Designing an antibody Fv against an ArsR-type protein

The target is an HTH arsR-type domain-containing protein from Variovorax sp. PAMC 28711: MASGTLTAVRLLKAIAQETRLRIIELLQQEDSLGLPAGVIAASLDIPPNLISFHLKELAAAGILQKKTSGRNIIYSIDSEIMESFFVEMMKYRVLPRS

The starting Fv, numbered sequentially along each chain: VH: EVQLQQSGPELVKPGASVKVSCKASGYSFTILLIYWVKQNHGESLEWIAYISGLTGSSFYNQKFQGKATVTLDKSSSTAFMHLNSLTSEDSAVYYCARYGRGLLFWGQGTLVTVSA VL: QAVVTQESALTTSPGETVTLTCRSSTGADLTDYLVNWVQEKPDHLFSGLIGVGNSRAPGVPARFSGSLTGDKAVLTITGAQTEDEAIYFCALLYNARYVFGGGTKLTVL

A model of the two together, with the target as the first chain:
Amino acid sequence: MASGTLTAVRLLKAIAQETRLRIIELLQQEDSLGLPAGVIAASLDIPPNLISFHLKELAAAGILQKKTSGRNIIYSIDSEIMESFFVEMMKYRVLPRS
Amino acid sequence: EVQLQQSGPELVKPGASVKVSCKASGYSFTILLIYWVKQNHGESLEWIAYISGLTGSSFYNQKFQGKATVTLDKSSSTAFMHLNSLTSEDSAVYYCARYGRGLLFWGQGTLVTVSA
Amino acid sequence: QAVVTQESALTTSPGETVTLTCRSSTGADLTDYLVNWVQEKPDHLFSGLIGVGNSRAPGVPARFSGSLTGDKAVLTITGAQTEDEAIYFCALLYNARYVFGGGTKLTVL
């Protein structure tokens, strides 16, 4: 098992980019079925080659799962990885005093 | 799920313009792409354009460049398609459709009749 | 780009298995596209049937299934029913753009 801190740093590095965060936000709306890369590019108004780079970065970090259908790649959020990430981040939460 | 409600039928004269609306309703969620599709008399379908619900950016089938203009009003969750310089060849049923869950979800269609 | 053809009309009977075909006419490999199936019922009522990965849309009966090879996509209705009488379109998605087949009118007698 990788350290929770090391895993969190890897995931934070992958997320710490505006386009990649926008991709995650978009994919949260389309949960289990995911979206093809072309639809992601069109939805965010970003050139396909640039989207492809960011999708590969997120997939390499384990945040996204890939499914292939011919030349089409369908990306979805790995919900278990993202849930584990949020649980780990809760260690750093400071609750407001009421 | 998202439901798409289109504006009612239009009967217009040649040379006029028409604006078709497509209101999204349902549970709160982000609308991705709204497609506009023409159904010709022979039941054939042609995509016209899409518009992003996130950015408002649009893209057109070259065949409809200059004929159609698509826009989005985020505050009312309503997409619009404007058709100009209408001729009898523009008489058709026009649909909006939303991409989601690997599918298109269709509005009920808007009949546009250009009377000769 | 892909150009596809569909049977213009097919007739079947209740209980029969019928297959509808969406075939590449240009030799394009249809596995390079995301192929969807759309049903049009009377009064221009469109609904999606089969989507990504040949999955059925919510509420679509189990009698509808899809398959895809390099030269054709097939919609199968196992045990057709009278309410399945409709026009069926294949829709090919590539780079957020759609190409539609001409549609197959299915009559169930």

Every structure and binding outcome here is computed, and none has been measured.

What does VL D32G do to the starting baseline, where this CDR-L1 aspartate packs against target R71, forms a salt bridge with it, and hydrogen-bonds through its backbone to target N72? Predicted affinity is about the same. Glycine keeps the backbone bond and VL Y33 adds another to N72, perhaps offsetting the lost charge pair.

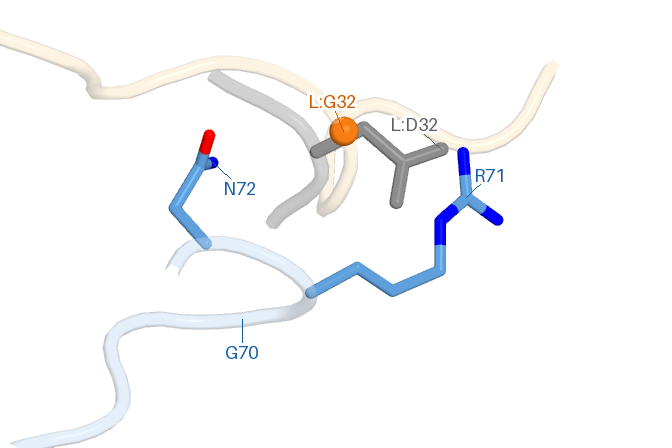
VL D32G beside target G70, R71 and N72, with the old side chain gray, the new one orange and the target's residues blue. Each close-up shows one of several predicted models, with close polar atoms joined by dashes; the text counts only contacts that most of the models share.

What about VH L33R with VL L34H, replacing leucines that rest on target A42 and S43 and on target P36, N72 and I74, respectively? Predicted binding is far weaker, and no reliable complex emerges. Polar side chains may suit these largely nonpolar patches poorly, though either substitution could be responsible.

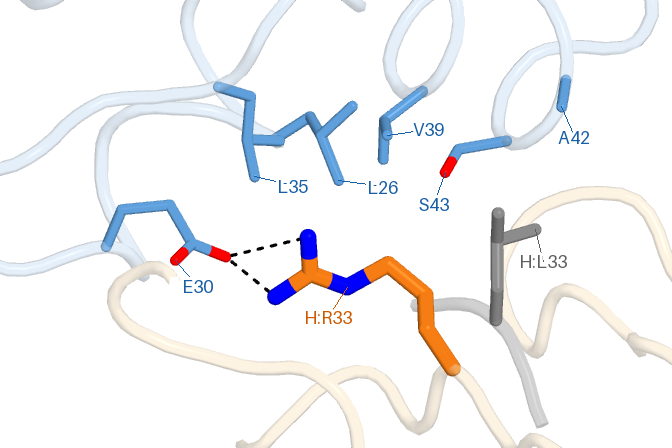
VH L33R with target L26, E30, L35, V39, A42 and S43.

VL T31 only grazes target S69, G70 and R71, so what follows from T31E? The modelled interface improves, making this the baseline. Glutamate packs on G70 and forms a backbone-to-backbone hydrogen bond with R71. VH L54 also reaches target S43, while VL D32 stops packing on R71. A better-seated loop is a plausible reason, as the new bond does not involve glutamate's charge.

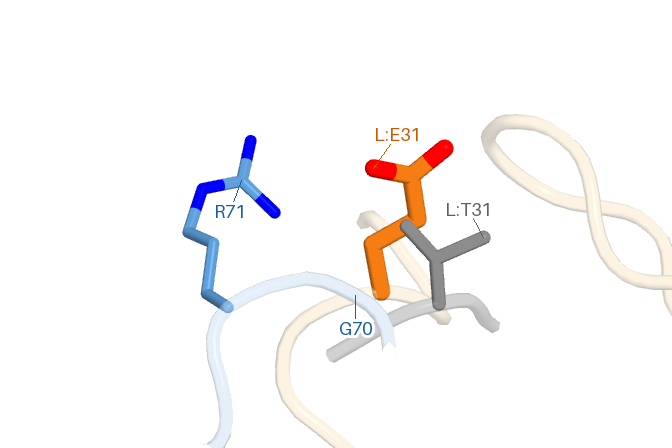
VL T31E with target G70 and R71.

How does VH L32F/T55L fare, given that L32 in CDR-H1 touches target L26 and L35, and T55 in CDR-H2 touches target L44? It is strongly disfavored by the calculation, which finds no dependable binding mode. Both replacements are larger, so crowding is possible, but their effects cannot be separated.

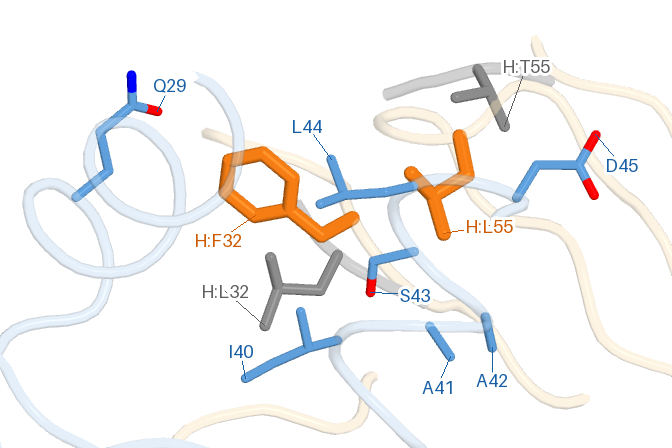
VH L32F/T55L laid onto the earlier design's pose, with target Q29 and I40 through D45.

In CDR-H3, VH Y99 lies against target L35 and V39. What does Y99I bring? Predicted affinity is lower. Isoleucine keeps only V39, which VL A96 now touches too, while VH L32 loses target L35 and VH T30 loses target Q29. The shorter side chain probably cannot span the hydrophobic patch as a ring does.

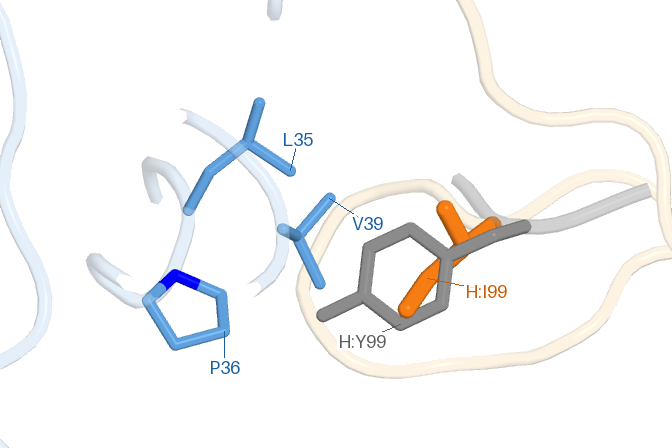
VH Y99I with target L35, P36 and V39.

Does VH R98L matter, when this CDR-H3 arginine has no lasting contact with the target? It is expected to enhance affinity and joins the baseline. Leucine makes no lasting contact either, but VH L33 now meets target V39 and VH L54 meets target L26. The effect seems indirect, perhaps through a change in how the loops sit.

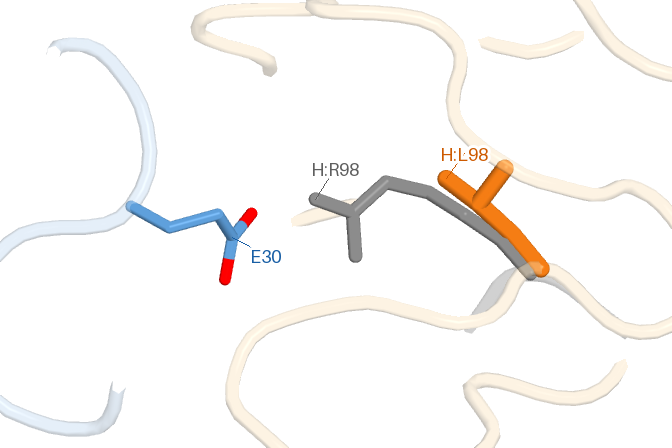
VH R98L with target E30.

VH Y99 now rests on target V39 alone, so what does Y99W offer? Predicted binding is essentially unchanged. Tryptophan covers target L35, P36 and V39, but VL L34 loses target I74, and the two may cancel. Set beside isoleucine, this suggests that either aromatic ring serves here.

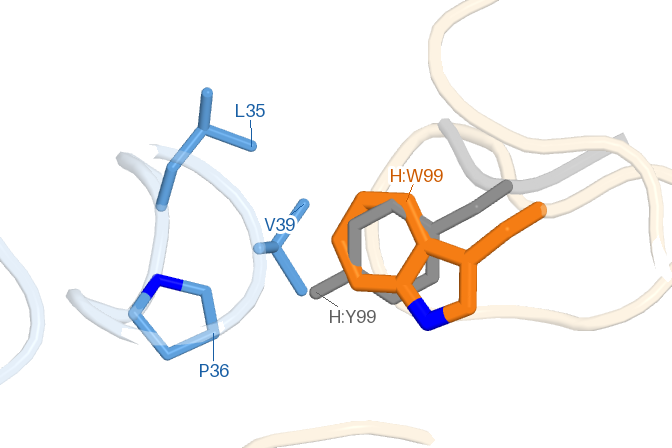
VH Y99W with target L35, P36 and V39.

What happens with VH L32P, where the leucine currently contacts target L35? The calculation has no clear preference, so leucine stays. Proline packs on target L26 and L35 and makes a backbone hydrogen bond to target S43, while VH Y27, S28 and F29 engage target Q29. Against this, VH L54, VH T55 and VL V52 lose target S43, D45 and I74, respectively, in what looks like an even trade.

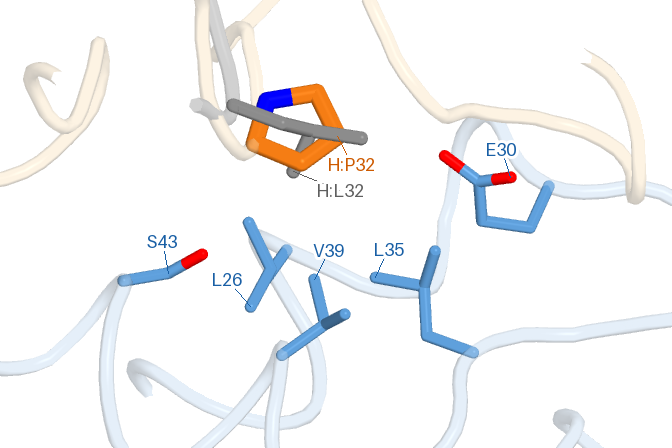
VH L32P with target L26, E30, L35, V39 and S43.

And VH L32Y, at that same contact with target L35? The modelled interface deteriorates. Tyrosine finds no steady partner. VH T55 gains a hydrogen bond to the backbone of target S43 but leaves target D45, and VH L54 leaves target L26 and S43. The site appears to accommodate compact nonpolar residues better than a large aromatic one.

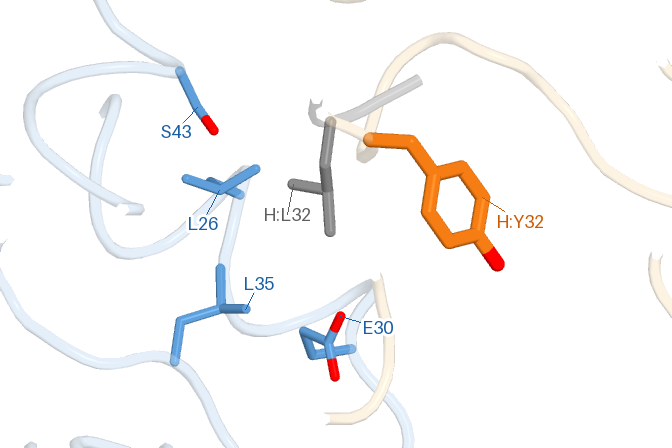
VH L32Y with target L26, E30, L35 and S43.

VH S52 packs on target S43 and hydrogen-bonds to its backbone, while the backbone of VL Y33 bonds to target N72. What comes of VH S52A with VL Y33R? Predicted affinity is far lower. Alanine still touches S43 but cannot make the bond. Arginine trades N72 for packing on target L33 and I74 and a bond to that leucine's backbone. VH T30 gains a bond to target Q29, but VH L33 and L54 lose packing. Losing the original hydrogen bonds may be the cost, though neither substitution is isolated.

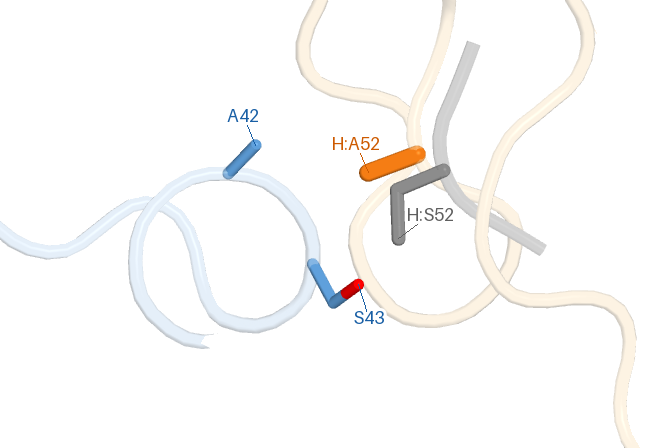
VH S52A with target A42 and S43.

What of VH G102R with VL G53R, when the first glycine has no steady target contact and the second just brushes target S69? The pair is expected to reduce affinity. VH R102 reaches target L33, and VL R53 packs on target K67 and bonds to the backbone of target T68, but VL Y33 loses its bond to target N72. The arginines may displace the loops, and one brings positive charge close to a lysine.

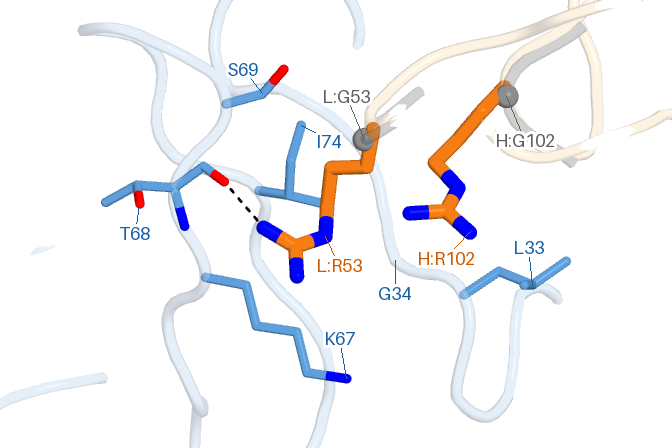
VL G53R and VH G102R with target L33, G34, K67, T68, S69 and I74.

How does VH S52Y alone alter the serine's packing and hydrogen bond at target S43? Predicted binding is much weaker, with no trustworthy placement on the target. Serine sits close to the target's backbone, where a ring probably has no room.

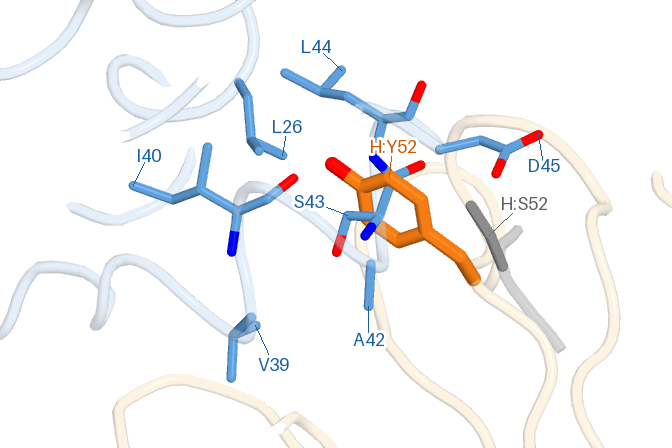
VH S52Y laid onto the earlier design's pose, with target L26, V39, I40 and A42 through D45.

Nearby, VH T55 leans on target L44 and D45. What does T55F do? The calculation strongly disfavors it and again yields no convincing complex. Bulk at this helix end is a likely problem, consistent with the earlier design containing VH T55L.

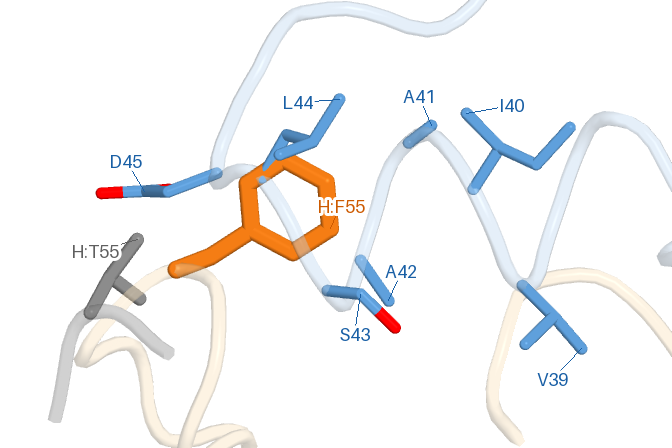
VH T55F laid onto the earlier design's pose, with target V39 through D45.

What changes with VL D32L, where aspartate holds its salt bridge to target R71 and backbone bond to target N72? Predicted affinity is lower. Leucine keeps the backbone bond and packs on R71 without pairing with its charge. Since glycine was tolerated on an earlier baseline, the lost bridge is probably not the whole explanation; a greasy side chain may be unwelcome at this polar spot.

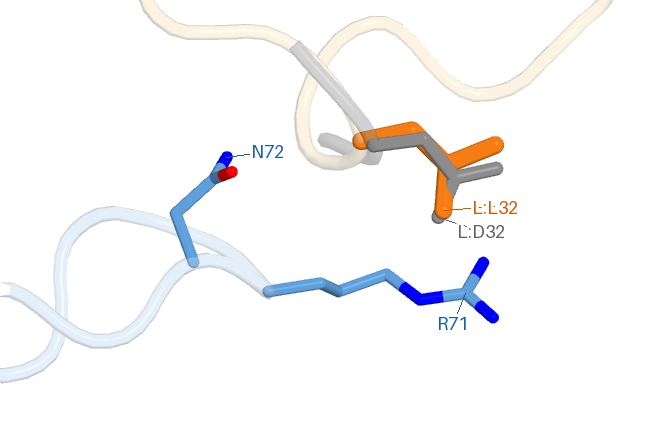
VL D32L with target R71 and N72.

How about VH S52N with VL Y33W, revisiting the residues that bond to target S43 and N72? The modelled interface deteriorates sharply. Asparagine bonds to the backbones of target A42 and S43, yet VH L54 loses target L26 and S43, VH T55 loses target L44, and tryptophan only skims N72. Extra hydrogen bonding apparently cannot repay the disturbance, whichever substitution causes it.

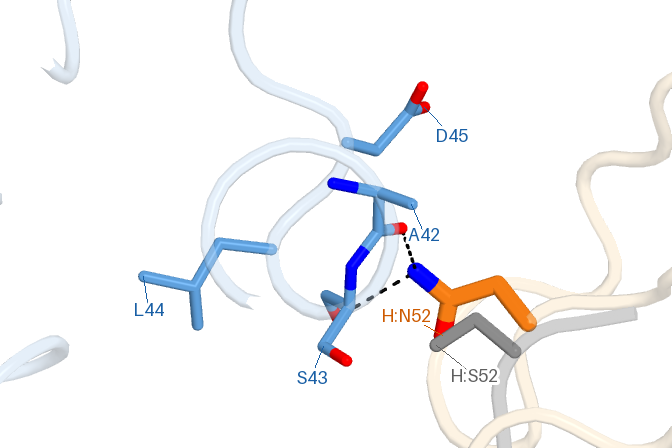
VH S52N with target A42, S43, L44 and D45.

VH L33 lies across target V39, A42 and S43, so what does L33Y make of that helix? Predicted affinity drops steeply, and no credible binding mode remains. Like the arginine tried here in a pair, tyrosine may be too long for so close a fit.

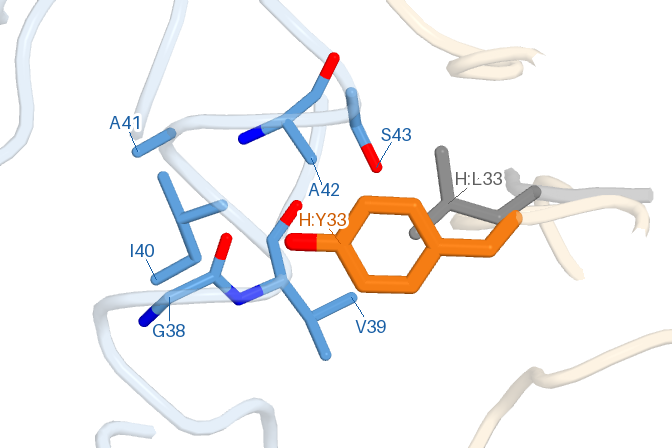
VH L33Y laid onto the earlier design's pose, with target G38 through S43.

What results from VH L54S/R101S, when the leucine packs on target L26 and S43 and the arginine forms a salt bridge with target D31? The pair is favored by the calculation and becomes the baseline. VH S54 makes only glancing contact, and VH S101 bonds through its backbone to target E30. VH L32 gains target V39 and S43, while VH L33 loses V39 and VH T55 loses target D45. Smaller side chains may let CDR-H1 settle closer, though neither can be credited alone.

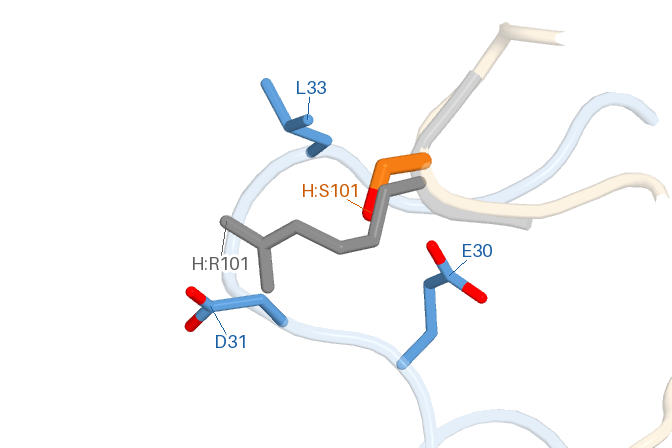
VH R101S with target E30, D31 and L33.

The best design overall carries VH L54S/R98L/R101S and VL T31E, with a confidently modelled interface and far higher predicted affinity than the start: VH: EVQLQQSGPELVKPGASVKVSCKASGYSFTILLIYWVKQNHGESLEWIAYISGSTGSSFYNQKFQGKATVTLDKSSSTAFMHLNSLTSEDSAVYYCALYGSGLLFWGQGTLVTVSA VL: QAVVTQESALTTSPGETVTLTCRSSTGADLEDYLVNWVQEKPDHLFSGLIGVGNSRAPGVPARFSGSLTGDKAVLTITGAQTEDEAIYFCALLYNARYVFGGGTKLTVL

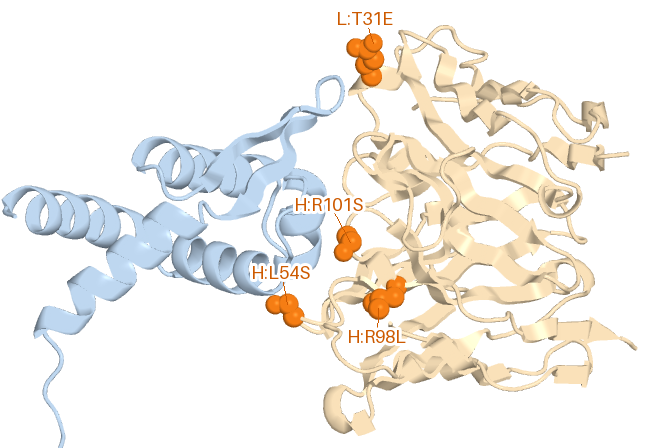
The whole final complex, with the target pale blue, the binder pale orange and side chains that differ from the start as orange spheres.

So what does this target want? Around its L26, L35 and V39 through S43, the predictions favor compact nonpolar side chains at VH 32 and 33 and an aromatic ring at VH 99, with VH Y50 resting on target A42. Along target S43 to D45, they favor small polar residues: VH S52 bonding to the backbone, VH T55 packing on L44 and VH S57 bonding to D45. Leucine at VH 98 is favored without touching the target, as are serines at VH 54 and 101 taken together.

At the target's G70 to N72 loop, the predictions favor an acidic CDR-L1, with VL D29 and D32 pairing with R71 and the backbones of VL E31, D32 and Y33 supplying hydrogen bonds. Nonpolar VL L34 and V52 cover target I74. The calculations advise against introducing aromatic bulk at VH 32, 33, 52 or 55, isoleucine at VH 99, leucine at VL 32, and arginines together at VH 102 and VL 53, and they give little reason to add contacts that displace existing ones.